# Reshaping an antibody Fv against a DUF2249 protein

A tyrosine on one of the target's helices stood at the centre of this binding site, with all three light-chain CDR loops of an antibody Fv gathered around it. The heavy chain met a nearby leucine and the arginines of an adjoining loop. The target was a DUF2249 domain-containing protein from the Terrabacteria group.

Target sequence: MLAAPTGLVLDIRGLTPAMRRPVVFAVVDKMLELDCMDSIVVICDHDPSGLGYQLDLRRESRGRFEFDCDQRLDGAWVALIRRKI

Starting Fv: VH: QVQLQQSGPRLVRPSQTLSLTCAISGDSVTNSYAFWSWIRQSPSRGLEWLGRTWYSSKWSNDYAVSVKSRITVNPDTSRNQFTLQLNSVTPEDTALYYCARVGLYTDDDDDELKEYWGQGTLVTVSS VL: QSALTQPASVSGSPGQSITISCTGTSSDIRKGLVVNWYQQHPDKAPKVLLYENSKRPSGVSSRFSGSKSGNTASLTISGLQAEDQADYHCSSWKSNGVVVFGGGTKLTVL

Co-folded model of the target and the binder:
């Protein structure tokens, strides 16, 4: 019996650049506020490490998540944002 | 303009506790956009982040693994300052110690980092 | 003993461009959050030169630029000037919130 992950996959490549960070931040803030999902996967076309850094600077999210990212073989970037236990 | 003014003894004997104070002007230690940090610098080890304290509904701390068992960083809201305590010092703790404010200022620009450093305090650990 | 490796020194003549490297493990740079760069003149505290890999704070010249690729970050200074003679440090804000620094690079302007 495997526990199913609860999370959201958010592909931001279809959003205009100005919308990308605000949308990610809004989803993260809801994950933390509502305690309704364990993780968010963000798919993007540039190195997303700045999202993780900004999440650490924002008082709404600092100290409340873990961040990891890696680049897929096809060149796309994937970030994993997990709620801290 | 944020300014950080450091104070504390410059000579500490081995096994004693190193204590330094960083007084804040132009900002509040309770500013939830800020991390209040300590960094040290020595010729042999370069810059070394030690830890920080920060406020978001409650006070939290993050410490470097290398000093986690010996370090405490505490705010002092009544004096608008924060302190470093490093227990059980050895000569390897001899360094130039800096305090720093890292983070956003307020809502002026969410993307712009505001980082300010104190003047530095050279602490010698020697018998 | 630095977590990040920088060349101990670099030199250049006025008007030239120079690049300072900062290399770490995958967890430090490729999988870390951001690399920041600091400029430190003698007897002064470090000052943020670049943050979030390549962003310049207000008041920092566009002659300073940064990049990050794989396990290496780079600071490039174009149009080198005498006042650029200083120590330069990189740091990584890691995904677990820990900050690590490079050993520093002394830049000499000839």
């Amino acid at each position: 019996m495997l526990a199913a992950p609860t999370g959201l996959v958010l592909d931001i490549r279809g959003l205009t650049p100005a919308m990308r960070r605000p949308v990610v931040f809004a989803v993260v803030d809801k994950m933390l506020e509502l305690d309704c999902m364990d993780s968010i996967v963000v798919i993007c076309d540039h190195d997303p490490s700045g999202l993780g850094y900004q999440l650490d600077l924002r008082r709404e999210s600092r100290g409340r998540f873990e961040f990891d990212c890696d680049q897929r073989l096809d060149g796309a970037w994937v970030a994993l944002i997990r709620r801290k236990i | 303009q944020v300014q950080l003014q450091q104070s504390g003894p410059r000579l500490v004997r081995p096994s004693q506790t190193l204590s330094l104070t960083c007084a804040i002007s132009g900002d509040s230690v309770t500013n939830s956009y800020a991390f209040w940090s300590w960094i040290r610098q020595s010729p042999s080890r370069g810059l070394e982040w030690l830890g920080r304290t920060w406020y978001s509904s409650k006070w939290s701390n993050d410490y470097a693994v290398s000093v986690k068992s010996r370090i405490t960083v505490n705010p002092d809201t009544s004096r608008n300052q924060f302190t470093l305590q490093l227990n059980s010092v050895t000569p390897e703790d001899t360094a130039l110690y800096y305090c720093a404010r890292v983070g956003l200022y307020t809502d002026d620009d969410d993307d712009e980092l505001k980082e300010y450093w104190g003047q530095g305090t050279l602490v010698t650990v020697s018998s | 003993q630095s977590a990040l490796t920088q060349p101990a020194s670099v030199s250049g003549s006025p008007g030239q461009s120079i690049t300072i490297s900062c290399t770490g493990t995958s967890s430090d740079i490729r999988k870390g959050l951001v690399v920041n760069w600091y400029q430190q003149h003698p007897d002064k505290a470090p000052k943020v030169l670049l943050y979030e890999n390549s962003k310049r704070p207000s008041g920092v010249s566009s002659r300073f630029s940064g990049s990050k690729s794989g396990n290496t970050a780079s600071l490039t200074i174009s149009g080198l000037q005498a006042e650029d003679q200083a120590d330069y440090h990189c740091s990584s804000w890691k995904s677990n919130g820990v900050v690590v620094f490079g050993g520093g690079t002394k830049l000499t302007v000839l």

All structures and shifts in binding described here were computed from modelled interfaces, and none was measured. Residues are numbered sequentially along each chain, without an antibody numbering scheme. Each candidate was built on the current lead, initially the starting Fv.

## 1. Light-chain N36M

Light-chain N36, in CDR-L1, only grazed the central tyrosine, target Y53. In the model, N36M appeared to have no effect on binding, and the change was not kept. Methionine made equally little contact with the ring, which may explain why its greater hydrophobicity brought no benefit.

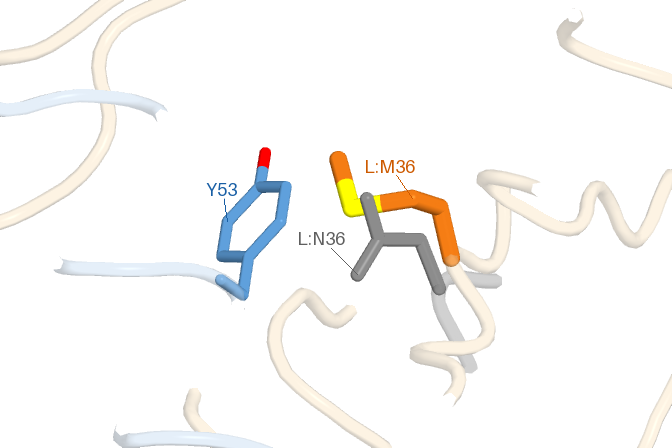
Light-chain N36M beside target Y53, with the old side chain gray, the new one orange and the target residue blue. The close-ups each come from a single predicted structure, whose polar contacts are dashed; the discussion ignores those that don't recur across predictions.

## 2. Light-chain K55Q

Light-chain K55, in CDR-L2, held its positive charge close to that of target R21. When K55Q was introduced, predicted binding was essentially unchanged, so lysine stayed.

Glutamine removed the repulsion and brushed target H46, but the pose shifted. Among the losses were the salt bridge from light-chain K31 to target D70 and the hydrogen bond from light-chain W93 to target D56, which perhaps cancelled any gain.

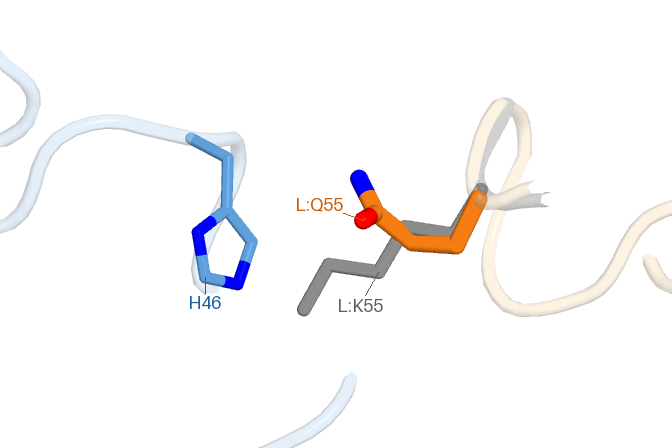
Light-chain K55Q near target H46, with the old binder laid onto the new pose.

## 3. Heavy-chain L104F

Heavy-chain L104, in CDR-H3, rested against target L57. The L104F variant was predicted to bind about as tightly as the current lead and was set aside. The ring reached target Q54 as well as L57, but heavy-chain S56 lost its hydrogen bond to the backbone of target R59, plausibly an even trade.

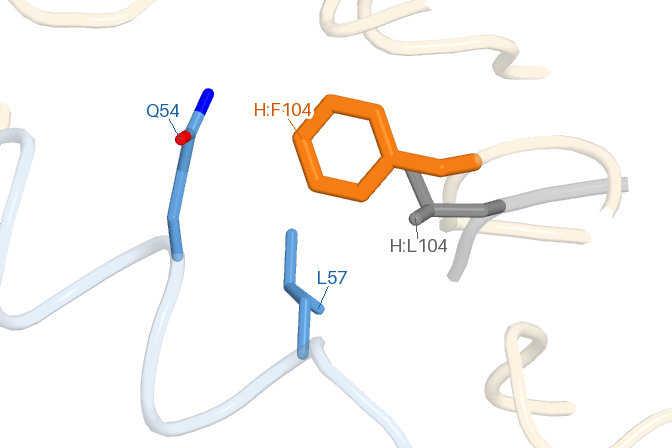
Heavy-chain L104F with target Q54 and L57.

## 4. Light-chain K31R

Light-chain K31, in CDR-L1, formed a salt bridge with D70 on a target strand. K31R appeared to improve modelled binding, and this candidate became the current lead.

Arginine paired with target D68 instead, while heavy-chain Y33 gained a hydrogen bond to target R59. With its longer reach and broad guanidinium group, arginine probably suited this acidic strand better than lysine did.

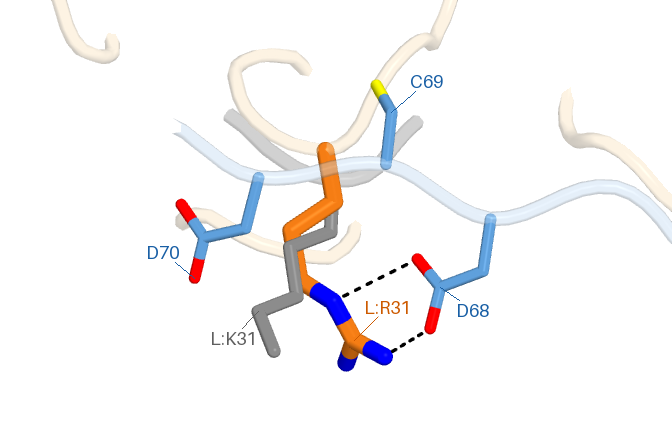
Light-chain K31R with target D68, C69 and D70.

## 5. Light-chain N36I

In the new lead, light-chain N36 made a hydrogen bond to target Y53. Introducing N36I weakened predicted binding, and asparagine was retained.

Isoleucine lay against the tyrosine but could not supply that bond, and heavy-chain Y33 lost hydrogen bonds to target R59 and R62. Methionine may have been tolerated earlier because the asparagine then had no such bond to lose.

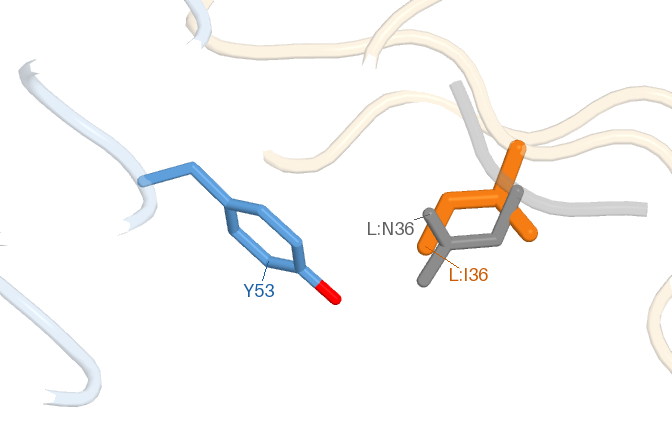
Light-chain N36I next to target Y53.

## 6. Heavy-chain S32T

Heavy-chain S32, in CDR-H1, touched and hydrogen-bonded to target R59, while its backbone bonded to target R62. The S32T variant was computed to bind less tightly than the current lead and was dropped. Threonine preserved all of these interactions, so the contacts did not explain the decline.

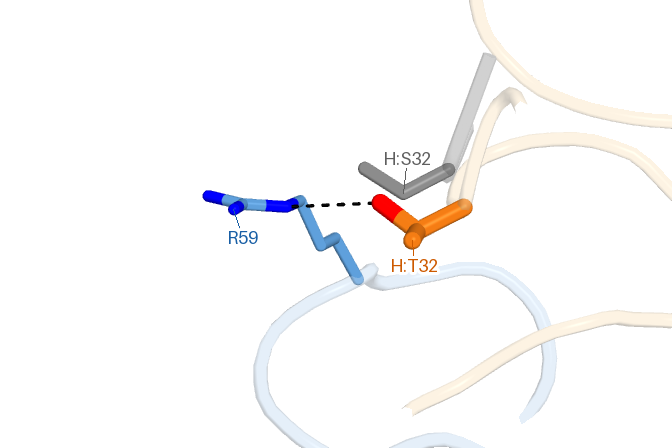
Heavy-chain S32T beside target R59.

## 7. Light-chain E52K

Light-chain E52, in CDR-L2, formed a salt bridge with target R21, hydrogen-bonded to target Q54 and lay against target G50 and Y53. E52K appeared to impair predicted binding severely, and glutamate stayed.

The Fv could no longer be placed reliably on the target. Reversing the charge probably turned attraction to target R21 into repulsion, in a spot where light-chain K55 was already positive.

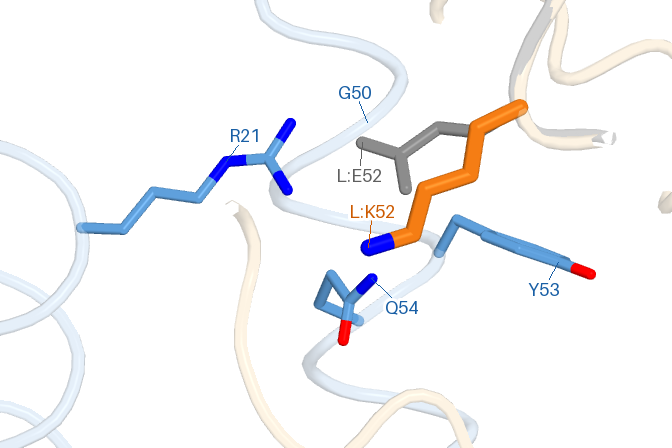
Light-chain E52K laid onto the earlier design's pose, with target R21, G50, Y53 and Q54.

## 8. Light-chain V34Y

Light-chain V34, in CDR-L1, nestled against target S49 and Y53. With V34Y introduced, computed binding was greatly weakened, and the candidate was discarded. No dependable bound arrangement emerged, leaving the cause uncertain. A rigid aromatic ring may have been too large for the space beside the helix.

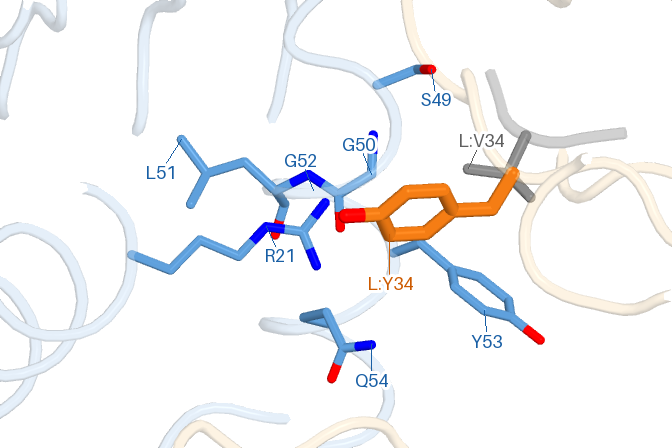
Light-chain V34Y laid onto the earlier design's pose, with target R21 and S49 through Q54.

## 9. Light-chain R30E

Light-chain R30, in CDR-L1, made a salt bridge with target D70. The R30E variant was predicted to bind far less tightly than the current lead, which therefore stood. The variant's position on the target was uncertain, but a glutamate facing target D68 and D70 would likely have been repelled.

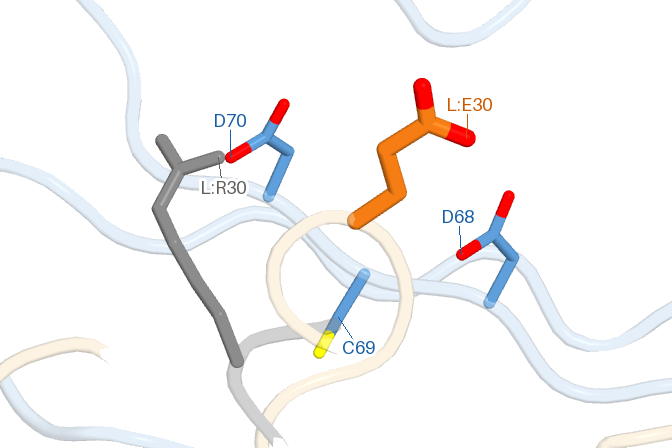
Light-chain R30E laid onto the earlier design's pose, with target D68, C69 and D70.

## 10. Light-chain W93F

Light-chain W93, in CDR-L3, covered target Y53, D56 and L57 and hydrogen-bonded to that aspartate. W93F appeared to impair binding in the model and was not adopted.

Phenylalanine still met target Y53 and D56 but lost both the hydrogen bond and the contact with target L57. The position seemed to use the breadth of the indole as well as its NH donor.

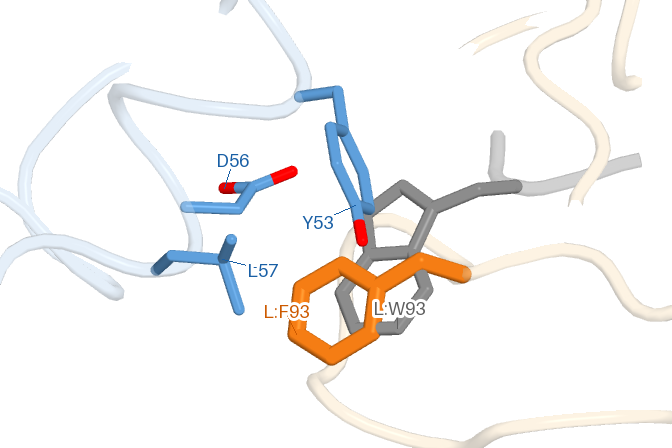
Light-chain W93F with target Y53, D56 and L57.

## 11. Heavy-chain F35I

Heavy-chain F35, in CDR-H1, leaned on target L57 and R62. When F35I was introduced, predicted binding improved, and the change joined light-chain K31R in the current lead.

Isoleucine kept only the contact with target R62, and light-chain K68 lost a hydrogen bond to target S49. However, heavy-chain R52 gained a salt bridge with target D56, and light-chain W93 reached target G52. Removing the ring may have given these residues room to settle against the helix.

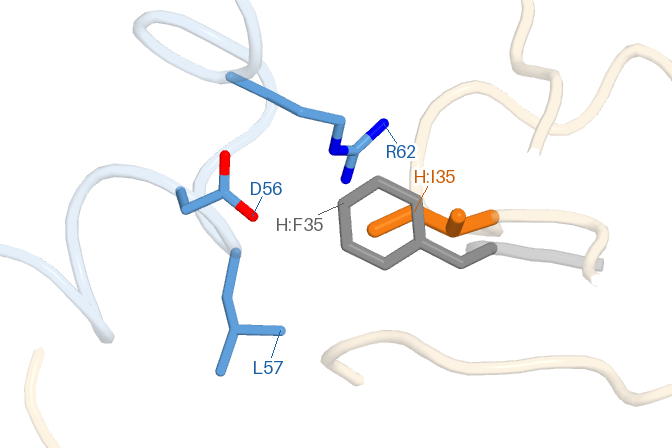
Heavy-chain F35I with target D56, L57 and R62.

## 12. Light-chain V34L

Light-chain V34 still sat against target S49 and Y53. The V34L variant was predicted to bind far more tightly than the current lead and replaced it.

Leucine touched the same residues. Elsewhere, light-chain R30 gained a backbone-to-backbone hydrogen bond with target Q71, and light-chain E52 settled against target Q54. A slightly longer aliphatic side chain probably filled the space and seated CDR-L1 better, without the bulk of tyrosine.

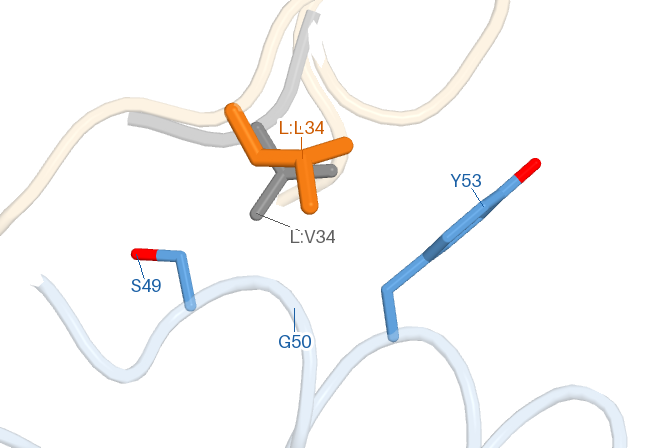
Light-chain V34L with target S49, G50 and Y53.

## 13. Heavy-chain R52K

Heavy-chain R52, in CDR-H2, now formed a salt bridge with target D56. R52K appeared to impair computed binding sharply, so arginine was kept.

Lysine found no stable partner on the target. The bridge from light-chain R31 to target D68 also vanished, as did the contact between heavy-chain L113 and target L57. Charge alone was apparently insufficient without arginine's reach and hydrogen-bonding geometry.

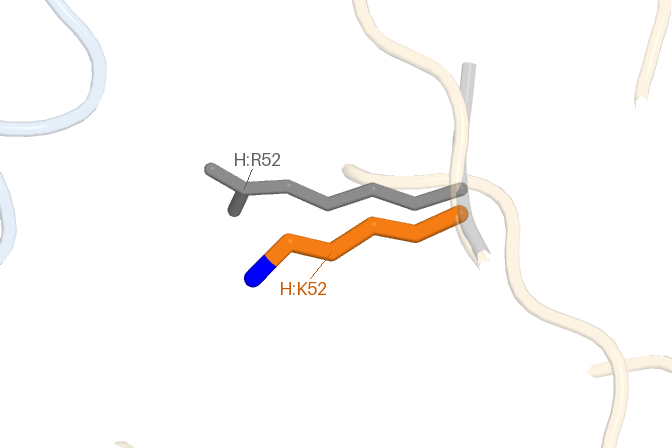
Heavy-chain R52K with the old binder laid onto the new pose and no target residue near enough to draw.

## 14. Light-chain L34P

Light-chain L34 occupied the space beside target S49 and Y53. Introducing L34P greatly weakened predicted binding, and leucine remained.

Proline touched the same residues, but backbone hydrogen bonds were lost from light-chain R30 to target Q71 and from light-chain L33 to target D47. Heavy-chain S56 also let go of target R59. Proline's constrained backbone likely distorted CDR-L1, suggesting that loop shape mattered here along with side-chain size.

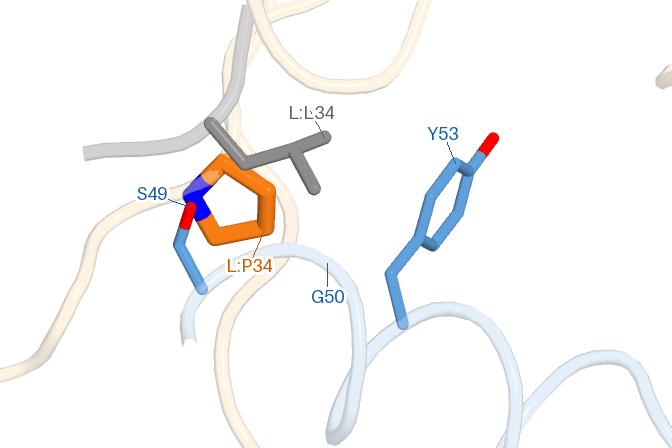
Light-chain L34P with target S49, G50 and Y53.

## 15. Heavy-chain R52Y

Heavy-chain R52 remained paired with target D56. The R52Y variant was computed to bind far less tightly than the current lead and was rejected. Modelling gave no trustworthy placement for it. Tyrosine cannot form a salt bridge, so this result, like that for lysine, suggested a specific need for arginine.

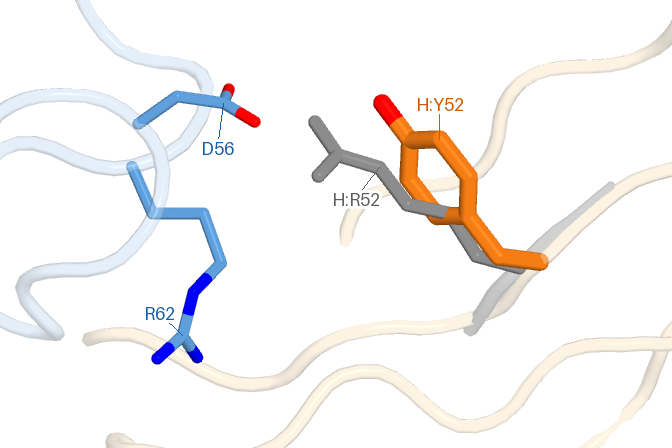
Heavy-chain R52Y laid onto the earlier design's pose, with target D56 and R62.

## The resulting design

The best design was candidate 12, which carried light-chain K31R/V34L and heavy-chain F35I. It was predicted to bind far better than the starting Fv, and its interface was modelled with confidence.

Final Fv: VH: QVQLQQSGPRLVRPSQTLSLTCAISGDSVTNSYAIWSWIRQSPSRGLEWLGRTWYSSKWSNDYAVSVKSRITVNPDTSRNQFTLQLNSVTPEDTALYYCARVGLYTDDDDDELKEYWGQGTLVTVSS VL: QSALTQPASVSGSPGQSITISCTGTSSDIRRGLLVNWYQQHPDKAPKVLLYENSKRPSGVSSRFSGSKSGNTASLTISGLQAEDQADYHCSSWKSNGVVVFGGGTKLTVL

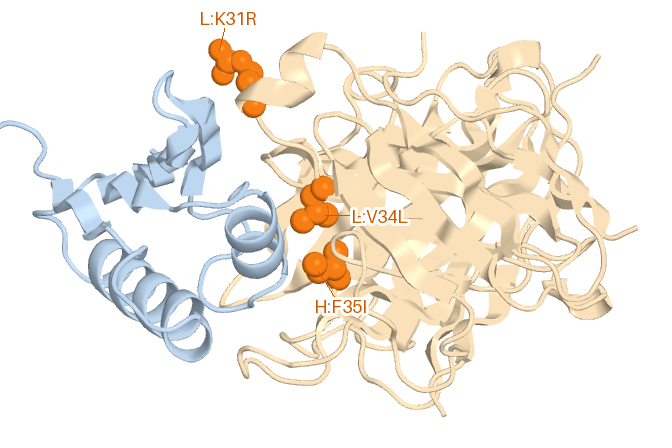
The whole final complex, with the target pale blue, the binder pale orange and the side chains that differ from the start as orange spheres.

## What this target wants from a binder

Around target Y53, the predictions favored leucine at light-chain 34, a hydrogen-bonding asparagine at light-chain 36 and tryptophan at light-chain 93. Isoleucine was preferred to phenylalanine at heavy-chain 35, and serine to threonine at heavy-chain 32, while a ring at heavy-chain 104 brought no net gain.

Beyond that patch, they favored complementary charges: arginines at light-chain 30 and 31 facing target D70 and D68, glutamate at light-chain 52 facing target R21, and arginine at heavy-chain 52 facing target D56.

The predictions argued most strongly against reversing the charge at light-chain 30 or 52, placing tyrosine or proline at light-chain 34, and replacing heavy-chain R52, even with lysine.